# Edits to a nanobody designed against a bacterial monooxygenase

Target, a bacterial monooxygenase: MILISMIQNPPESAKEMVKRSMQMPRLPEFIKTRGPYVASVVGEGIKTLTVYDFEDSKYGEAMKHIGKSLGAFHEVPGFTYSIGVWFRAKDAYEAFGVI

Starting nanobody (both chains are numbered sequentially, not by an antibody scheme): QVQLVESGGGLVQPGGSLRLSCAASGSTSSIFDMGWYRQAPGEQRESVASMFDNGYANYADSVKGRFTISRDNAKNTVALQMNSLKPEDTAVYYCHAYVHSRGRLPPYWGQGTQVTVSS

This is the structural model for those sequences.
Amino acid sequence: MILISMIQNPPESAKEMVKRSMQMPRLPEFIKTRGPYVASVVGEGIKTLTVYDFEDSKYGEAMKHIGKSLGAFHEVPGFTYSIGVWFRAKDAYEAFGVI
Amino acid sequence: QVQLVESGGGLVQPGGSLRLSCAASGSTSSIFDMGWYRQAPGEQRESVASMFDNGYANYADSVKGRFTISRDNAKNTVALQMNSLKPEDTAVYYCHAYVHSRGRLPPYWGQGTQVTVSS
Repeated sequence: MILISMIQNPPESAKEMVKRSMQMPRLPEFIKTRGPYVASVVGEGIKTLTVYDFEDSKYGEAMKHIGKSLGAFHEVPGFTYSIGVWFRAKDAYEAFGVI
Repeated sequence: QVQLVESGGGLVQPGGSLRLSCAASGSTSSIFDMGWYRQAPGEQRESVASMFDNGYANYADSVKGRFTISRDNAKNTVALQMNSLKPEDTAVYYCHAYVHSRGRLPPYWGQGTQVTVSS
């Protein structure tokens, strides 16, 4: 399963976000991560993208750990997040019927 | 805020079937995942099945091929069709929802519904 999280914060909270990120525990080995990748977007603030890759059958355990990590930023002013499931291009194109 | 209301639990013989249903109300447009966890006495709560807002479903290995999760977008409901039930499926089943949030990622939980598989 591929989950992609996008977190967002205003520039004013960047130091607090960094401070809290340093206190986060490491994710278990079964959750393969890529990133985080950071961009500053004018009018939107700081965006941070993380890719999580883990076996579908471990979804419940994975969400417990990912949810705990996002909980580290609880109450940071202007912090928001979204999570979605993504597919590798081959798997998606087969499901769409274009290959 | 999201509220979850469950139904459909009960007592069934091994090999039987049950259908669980969960209705969501409130800020339902923020829900990105809905599904089912279960907890047997003395056990930790474990994921059973879930469905993302794009229709992607995932299952625990122990229920694959026996359970089917489905969603009615018009009614904001999720259902779990449980076939070929075994005594080890005996648990309290909880509906859950994960939402996009400005501050928290705790799942919303239903009240739980008992499923008992016994001869």

The structures and binding effects described here are a model's presumably reasonable estimates, and none was measured.

Variant 1. The N54T and G103F variant was predicted to perform worse than the incumbent, the best design so far, which here was the starting nanobody. N54 in CDR2 had only grazed the target's V85 and F87, and G103 in CDR3 its H74 and F79. The variant could not be placed reliably on the target, and such faint original contacts did not explain the loss.

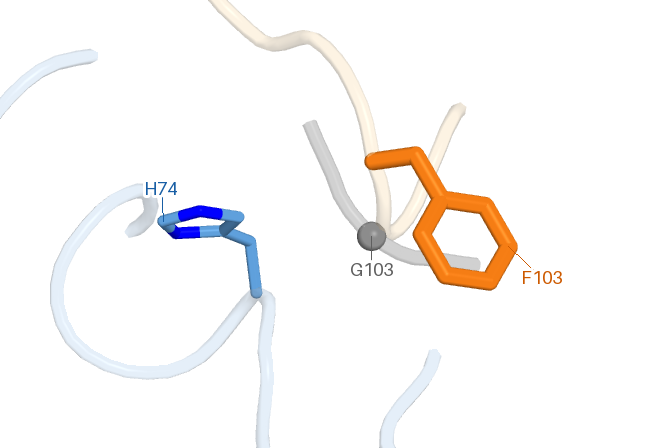
G103F near target H74, with the old side chain in gray, the new one in orange and target residues in blue. Here and below, any dashes link polar atoms that lie close in one sampled model; the text counts only contacts that most of the models share.

Variant 2. The combined S50G, Y56L and H100T change hurt predicted binding badly. In CDR2, S50 had rested against target Y59, while Y56 lay against target M1, V85 and F87 and hydrogen-bonded to target D56. H100 in CDR3 had met target S82 and I83, bonding to the latter's backbone. No dependable pose emerged. Each replacement was smaller, and leucine cannot form a side-chain hydrogen bond, so several supports may have gone at once.

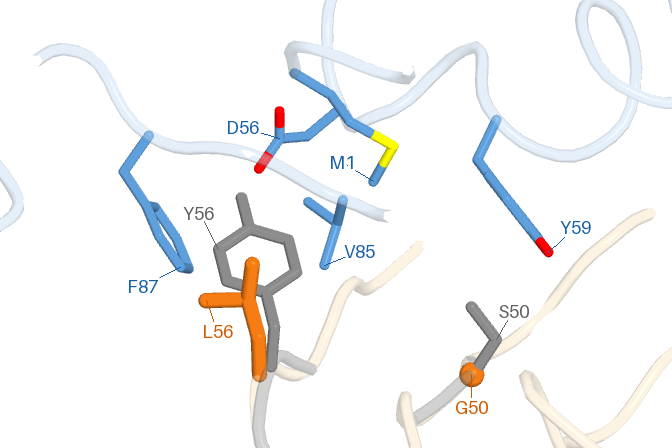
Y56L and S50G, laid onto the earlier design's pose, with target M1, D56, Y59, V85 and F87.

Variant 3. F52L with S101L appeared to impair binding in the model. The ring of F52 in CDR2 had sat in a largely hydrophobic patch formed by target M1, L3, Y59 and V85. S101 in CDR3 had lain along target Y81, with a hydrogen bond between their backbones. The new pose was uncertain. Leucine may have filled the patch less well than phenylalanine, but the edits could not be judged separately.

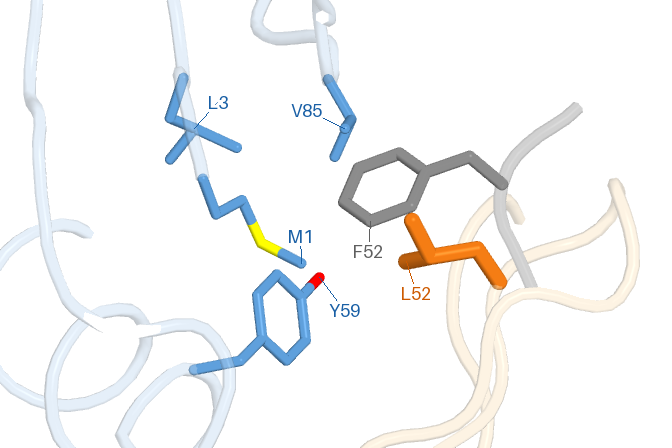
F52L among target M1, L3, Y59 and V85.

Variant 4. Weaker binding was computed for N54G with R102Q. N54 had been at the fringe of the interface, while R102 in CDR3 had leaned on target T80. Glycine loosens a backbone, and glutamine is shorter than arginine and uncharged. Either might have mattered, but the model offered no trustworthy pose to tell them apart.

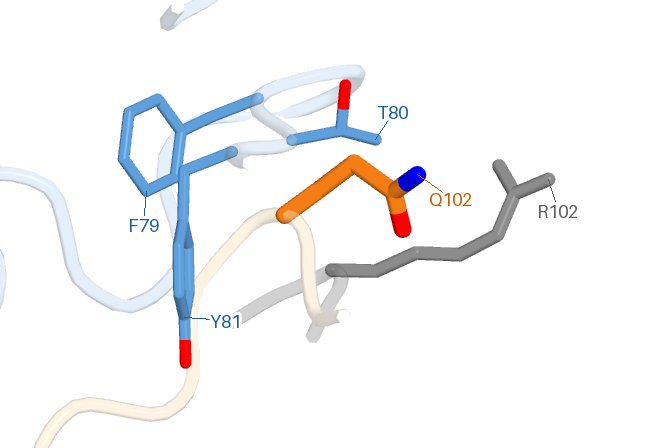
R102Q, laid onto the earlier design's pose, with target F79, T80 and Y81.

Variant 5. Here F32N alone lowered predicted binding. F32 in CDR1 had bridged target M63, on a helix, and I83, on a strand. Both are hydrophobic and offer a small polar amide little in return for the water it must shed. The variant's placement was unreliable, but this single edit suggested that the site favored a large nonpolar side chain.

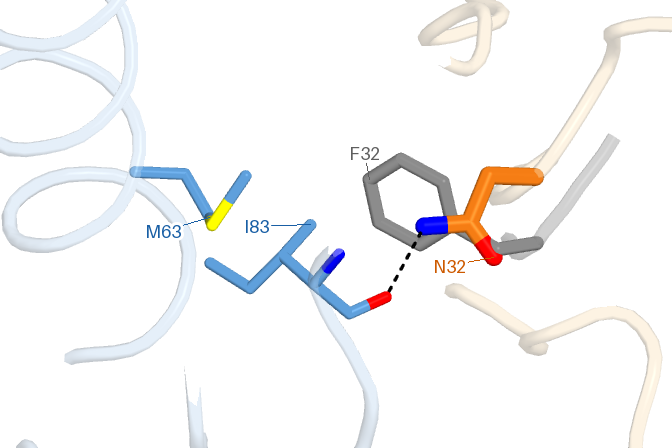
F32N beside target M63 and I83.

Variant 6. With Y56P and H100W, the binder's modelled hold on the target loosened greatly, and no clear pose remained. Proline removed the ring and hydroxyl that had engaged target M1, V85, F87 and D56, and it also constrains the backbone. Tryptophan brought much more bulk to where H100 had bonded to the backbone of target I83. Either edit could have been responsible.

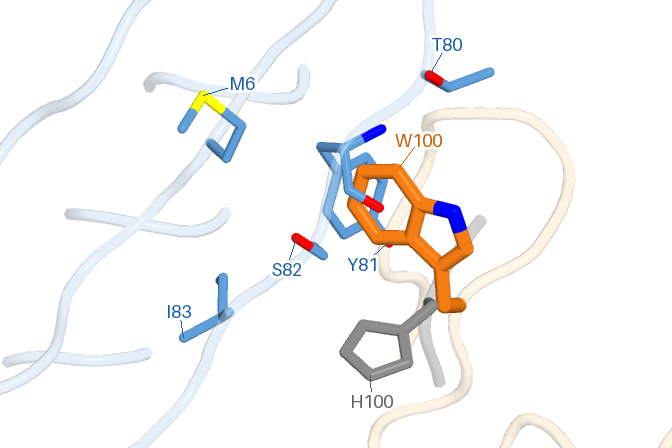
H100W, laid onto the earlier design's pose, with target M6, T80, Y81, S82 and I83.

Variant 7. The F52Y, V99Y and S101V variant was predicted to perform far worse than the incumbent. F52Y added a hydroxyl at the hydrophobic patch around target L3 and V85. The other edits altered CDR3 residues whose backbones had hydrogen-bonded to target Y81. Such bonds need no particular side chain, but they do depend on loop shape. A buried hydroxyl and a shifted loop were both plausible, and the pose was too uncertain to decide.

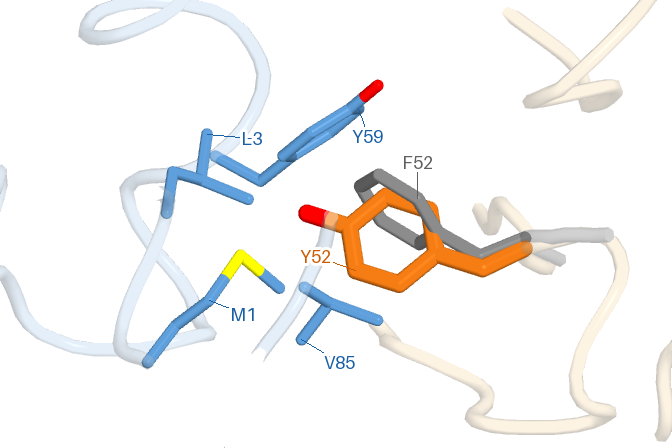
F52Y, laid onto the earlier design's pose, with target M1, L3, Y59 and V85.

Variant 8. The F52I change, made alone, hurt predicted binding and left the pose unresolved. Isoleucine is strongly hydrophobic, so greasiness was apparently not enough for the patch of target M1, L3, Y59 and V85. Taken with the leucine and tyrosine variants, this suggested a preference for a broad, flat ring without a polar tip.

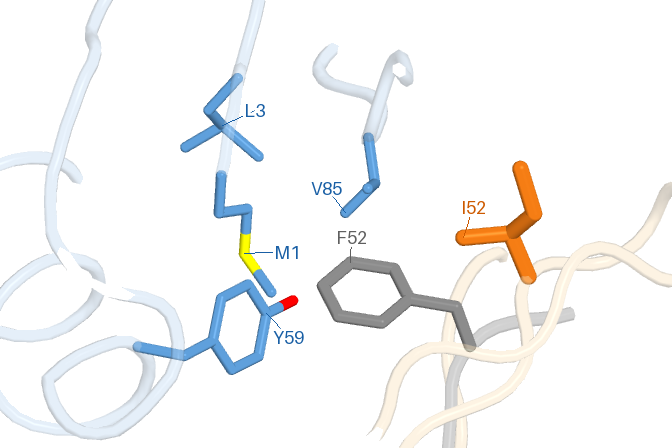
F52I among target M1, L3, Y59 and V85.

Variant 9. Together, F32Y, S50L and H100Y appeared to impair modelled binding. Each enlarged a residue already in contact: F32 with target M63 and I83, S50 with target Y59, and H100 with target S82 and I83. Crowding was a reasonable guess, though no firm pose supported it. The starting nanobody remained the incumbent.

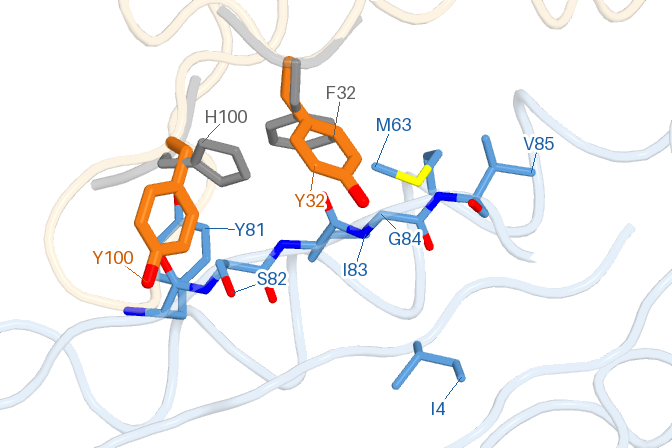
F32Y and H100Y, laid onto the earlier design's pose, with target residues including M63, Y81, S82, I83 and V85.

Variant 10. Tighter binding was computed for N58M, Y98T and S101Y, and all three were carried into a new incumbent. M58 in CDR2 met target M1, D56 and Y59 as asparagine had, but with a more hydrophobic side chain. In CDR3, T98 lost the contact with target M63, and Y101 only brushed target Y81, without the former backbone bond.

Unedited binder residues shifted too. N54 gained a hydrogen bond to the backbone of target V85, H100 gained one to Y81, and F32 reached G84. Meanwhile F52 left target L3, H100 left S82, and V99 lost its bond to Y81. The gain may have come from M58 or from this resettling, but no edit could be credited individually.

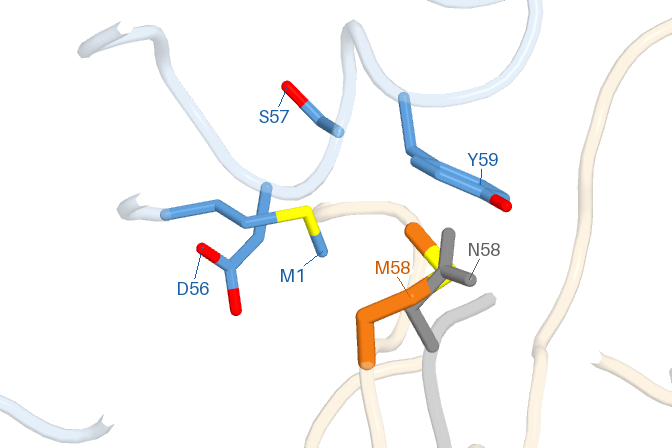
N58M with target M1, D56, S57 and Y59.

Variant 11. Here Y56I with Y59P sharply lowered predicted binding. The binder's own Y59, in CDR2, had only skimmed target D56 and S57, but proline there could have distorted the backbone next to M58. Isoleucine at 56 offered neither an aromatic face for target M1, V85 and F87 nor a hydroxyl for D56. The model found no convincing placement.

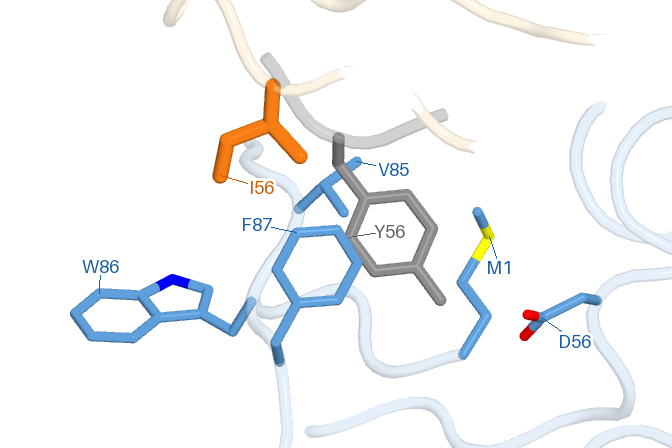
Y56I with target M1, D56, V85, W86 and F87.

Variant 12. With T98Y and G103D, the binder's predicted hold loosened. T98 had made no lasting contact, and G103 had lain loosely near target L70, G71, F79 and Y81. The edits restored the original tyrosine and added a negative charge to CDR3. The resulting pose was uncertain, and the contacts did not account for the decline.

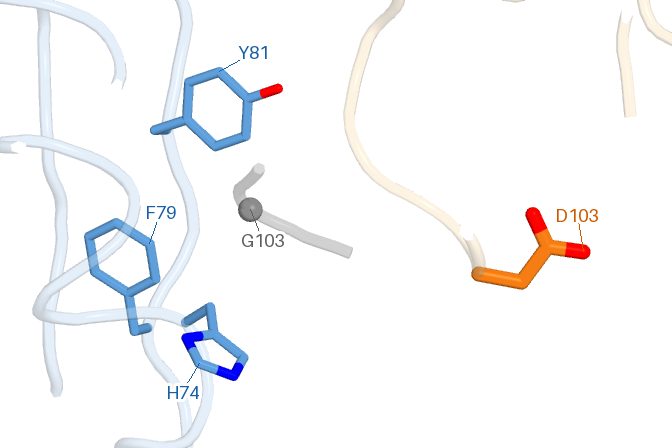
G103D, laid onto the earlier design's pose, with target H74, F79 and Y81.

Variant 13. The D33E, G55A and Y56F variant was predicted to perform far worse than the incumbent and had no settled pose. D33 in CDR1 had touched and hydrogen-bonded to target Y59, a fit that the longer glutamate might have spoiled. G55A added a methyl group to CDR2 near target F87. Y56F kept the ring but removed the hydroxyl that could bond to target D56. Any of these small changes might have contributed.

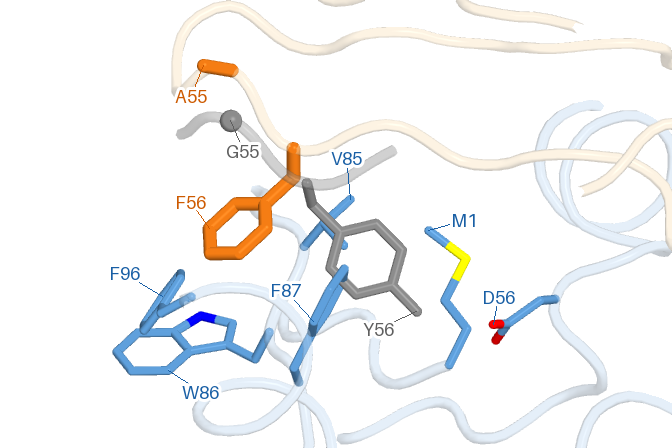
Y56F and G55A with target residues including M1, D56, V85 and F87.

Variant 14. The N54F, Y56F and R102G change hurt predicted binding severely. Phenylalanine could supply neither the side-chain hydrogen bond from N54 to the backbone of target V85 nor that from Y56 to target D56. R102 had by now only a faint contact with target H74. The loss of polar anchors in CDR2 was therefore a likely cause, although no reliable pose confirmed it.

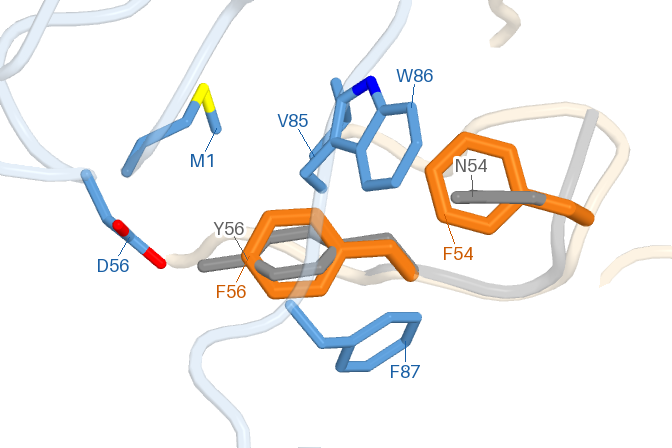
Y56F and N54F, laid onto the earlier design's pose, with target M1, D56, V85, W86 and F87.

Variant 15. G103D with P106K appeared to improve binding in the model, and both edits passed into the new incumbent. Where glycine had hovered, D103 nestled against target H74 and F79 and hydrogen-bonded to H74 and the backbone of E75. A short carboxylate is well suited to accepting bonds from histidine and backbone amides. Framework Y37 also regained target G60, M58 reached target S57, and the backbone of Y101 bonded to target Y81.

Neither proline nor lysine at 106, in CDR3, made a persistent contact. Since D103 had also been present in variant 12, its benefit may have depended on its neighbors in the loop.

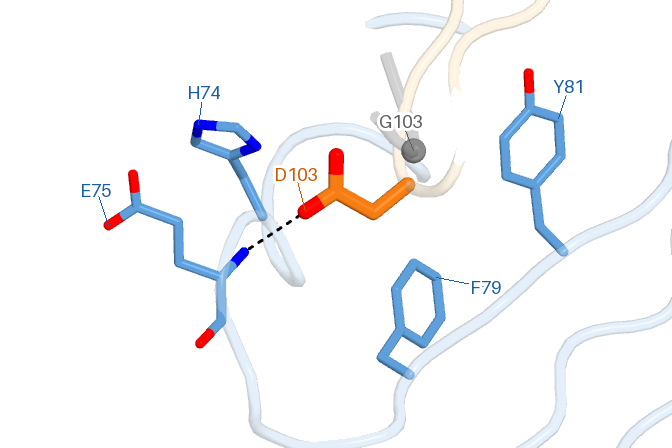
G103D with target H74, E75, F79 and Y81.

Variant 16. Much tighter binding was computed for T98Y alone, which was carried forward into the incumbent. Threonine had not engaged the target, whereas tyrosine again lay against M63, and an aromatic ring is a good partner for methionine. This apparently outweighed the loss of Y101's bond to target Y81, R102's bond to the backbone of target F79, and L105's contact with target I83.

This design differed from variant 12 only by P106K, yet fared far better. The contacts did not explain why, but removing proline may have let CDR3 accommodate both Y98 and D103.

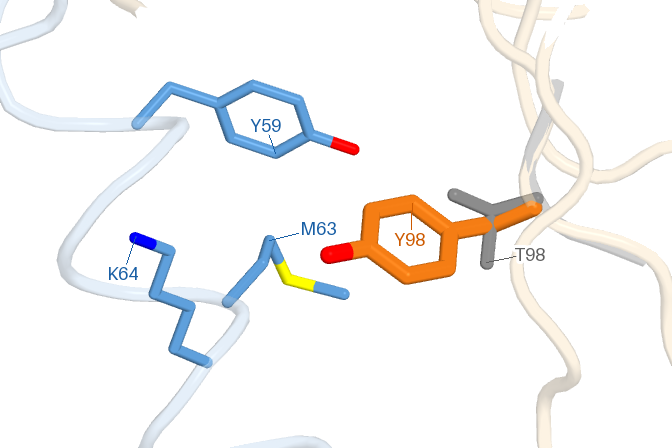
T98Y with target Y59, M63 and K64.

Variant 17. Here N54F, Y56F and R102G, repeated on the new incumbent, lowered predicted binding steeply. This time the contacts could be read. F54 and F56 both leaned on target F87, but the hydrogen bonds to target V85 and D56 were gone, as was position 56's packing against M1, D56 and V85. Y37 lost target G60, while position 102 stayed marginal near target Y81. Extra aromatic surface seemed a poor substitute for the polar groups that had positioned CDR2.

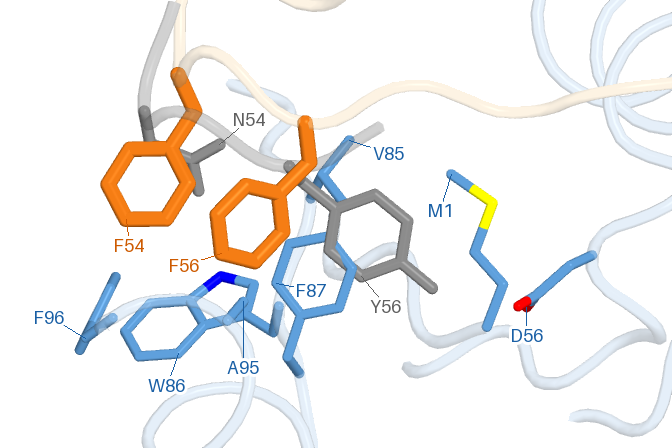
Y56F and N54F with target residues including M1, D56, V85 and F87.

Variant 18. With F32Y, Y56L and the binder's Y59F, the modelled hold loosened greatly. Y32 kept target I83 but lost G84, and F59 remained peripheral, near target S57. L56 retained only target F87, giving up M1, V85 and the bond to D56. Every variant that replaced Y56 had suffered a large predicted loss, which implicated that position, although it was never edited alone.

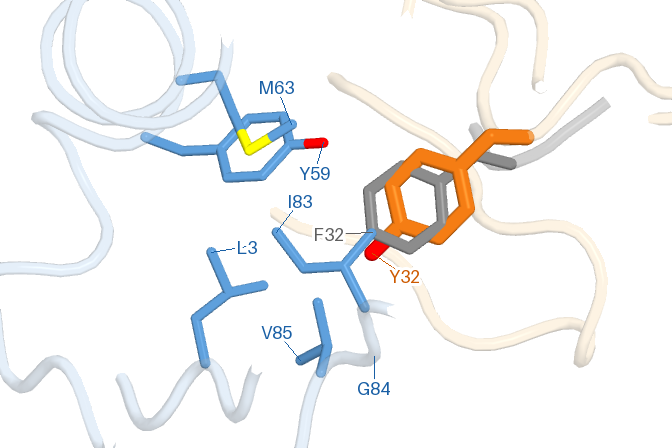
F32Y with target residues including M63, I83, G84 and V85.

The best design overall was variant 16, which carried N58M, S101Y, G103D and P106K, with Y98 restored. It had a confidently modelled interface and was predicted to bind far better than the start.

Final nanobody: QVQLVESGGGLVQPGGSLRLSCAASGSTSSIFDMGWYRQAPGEQRESVASMFDNGYAMYADSVKGRFTISRDNAKNTVALQMNSLKPEDTAVYYCHAYVHYRDRLKPYWGQGTQVTVSS

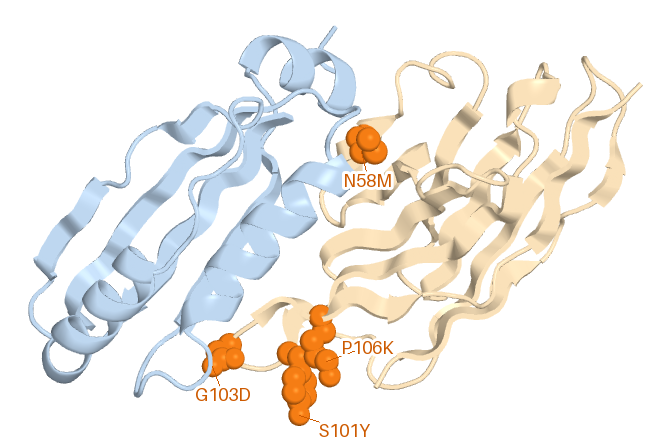
The whole final complex, with the target in pale blue, the binder in pale orange and side chains that differ from the start as orange spheres.

For this target, the predictions favored aromatic side chains on its hydrophobic surfaces. Single edits gave the clearest support for binder F52 against target M1, Y59 and V85, F32 against target I83, and Y98 against target M63. Combined edits pointed consistently to Y56, with its ring against target M1, V85 and F87 and its hydroxyl available to D56.

Around these, the favored design placed polar side chains beside specific partners: D33 at target Y59, N54 at the V85 backbone, H100 at Y81, and D103 at H74 and the E75 backbone. It also kept a small serine at 50 and a methionine at 58 beside target Y59. None of these was tested alone. Lysine at 106 was preferred to proline in the final loop, despite making no steady contact.

The predictions argued against a small polar residue at 32, an aliphatic one at 52 and, with D103 and K106 in place, threonine at 98. With less certainty about the individual edits, they also disfavored replacing Y56, adding hydroxyls to F32 or F52, and trading the hydrogen bonds of CDR2 for hydrophobic bulk.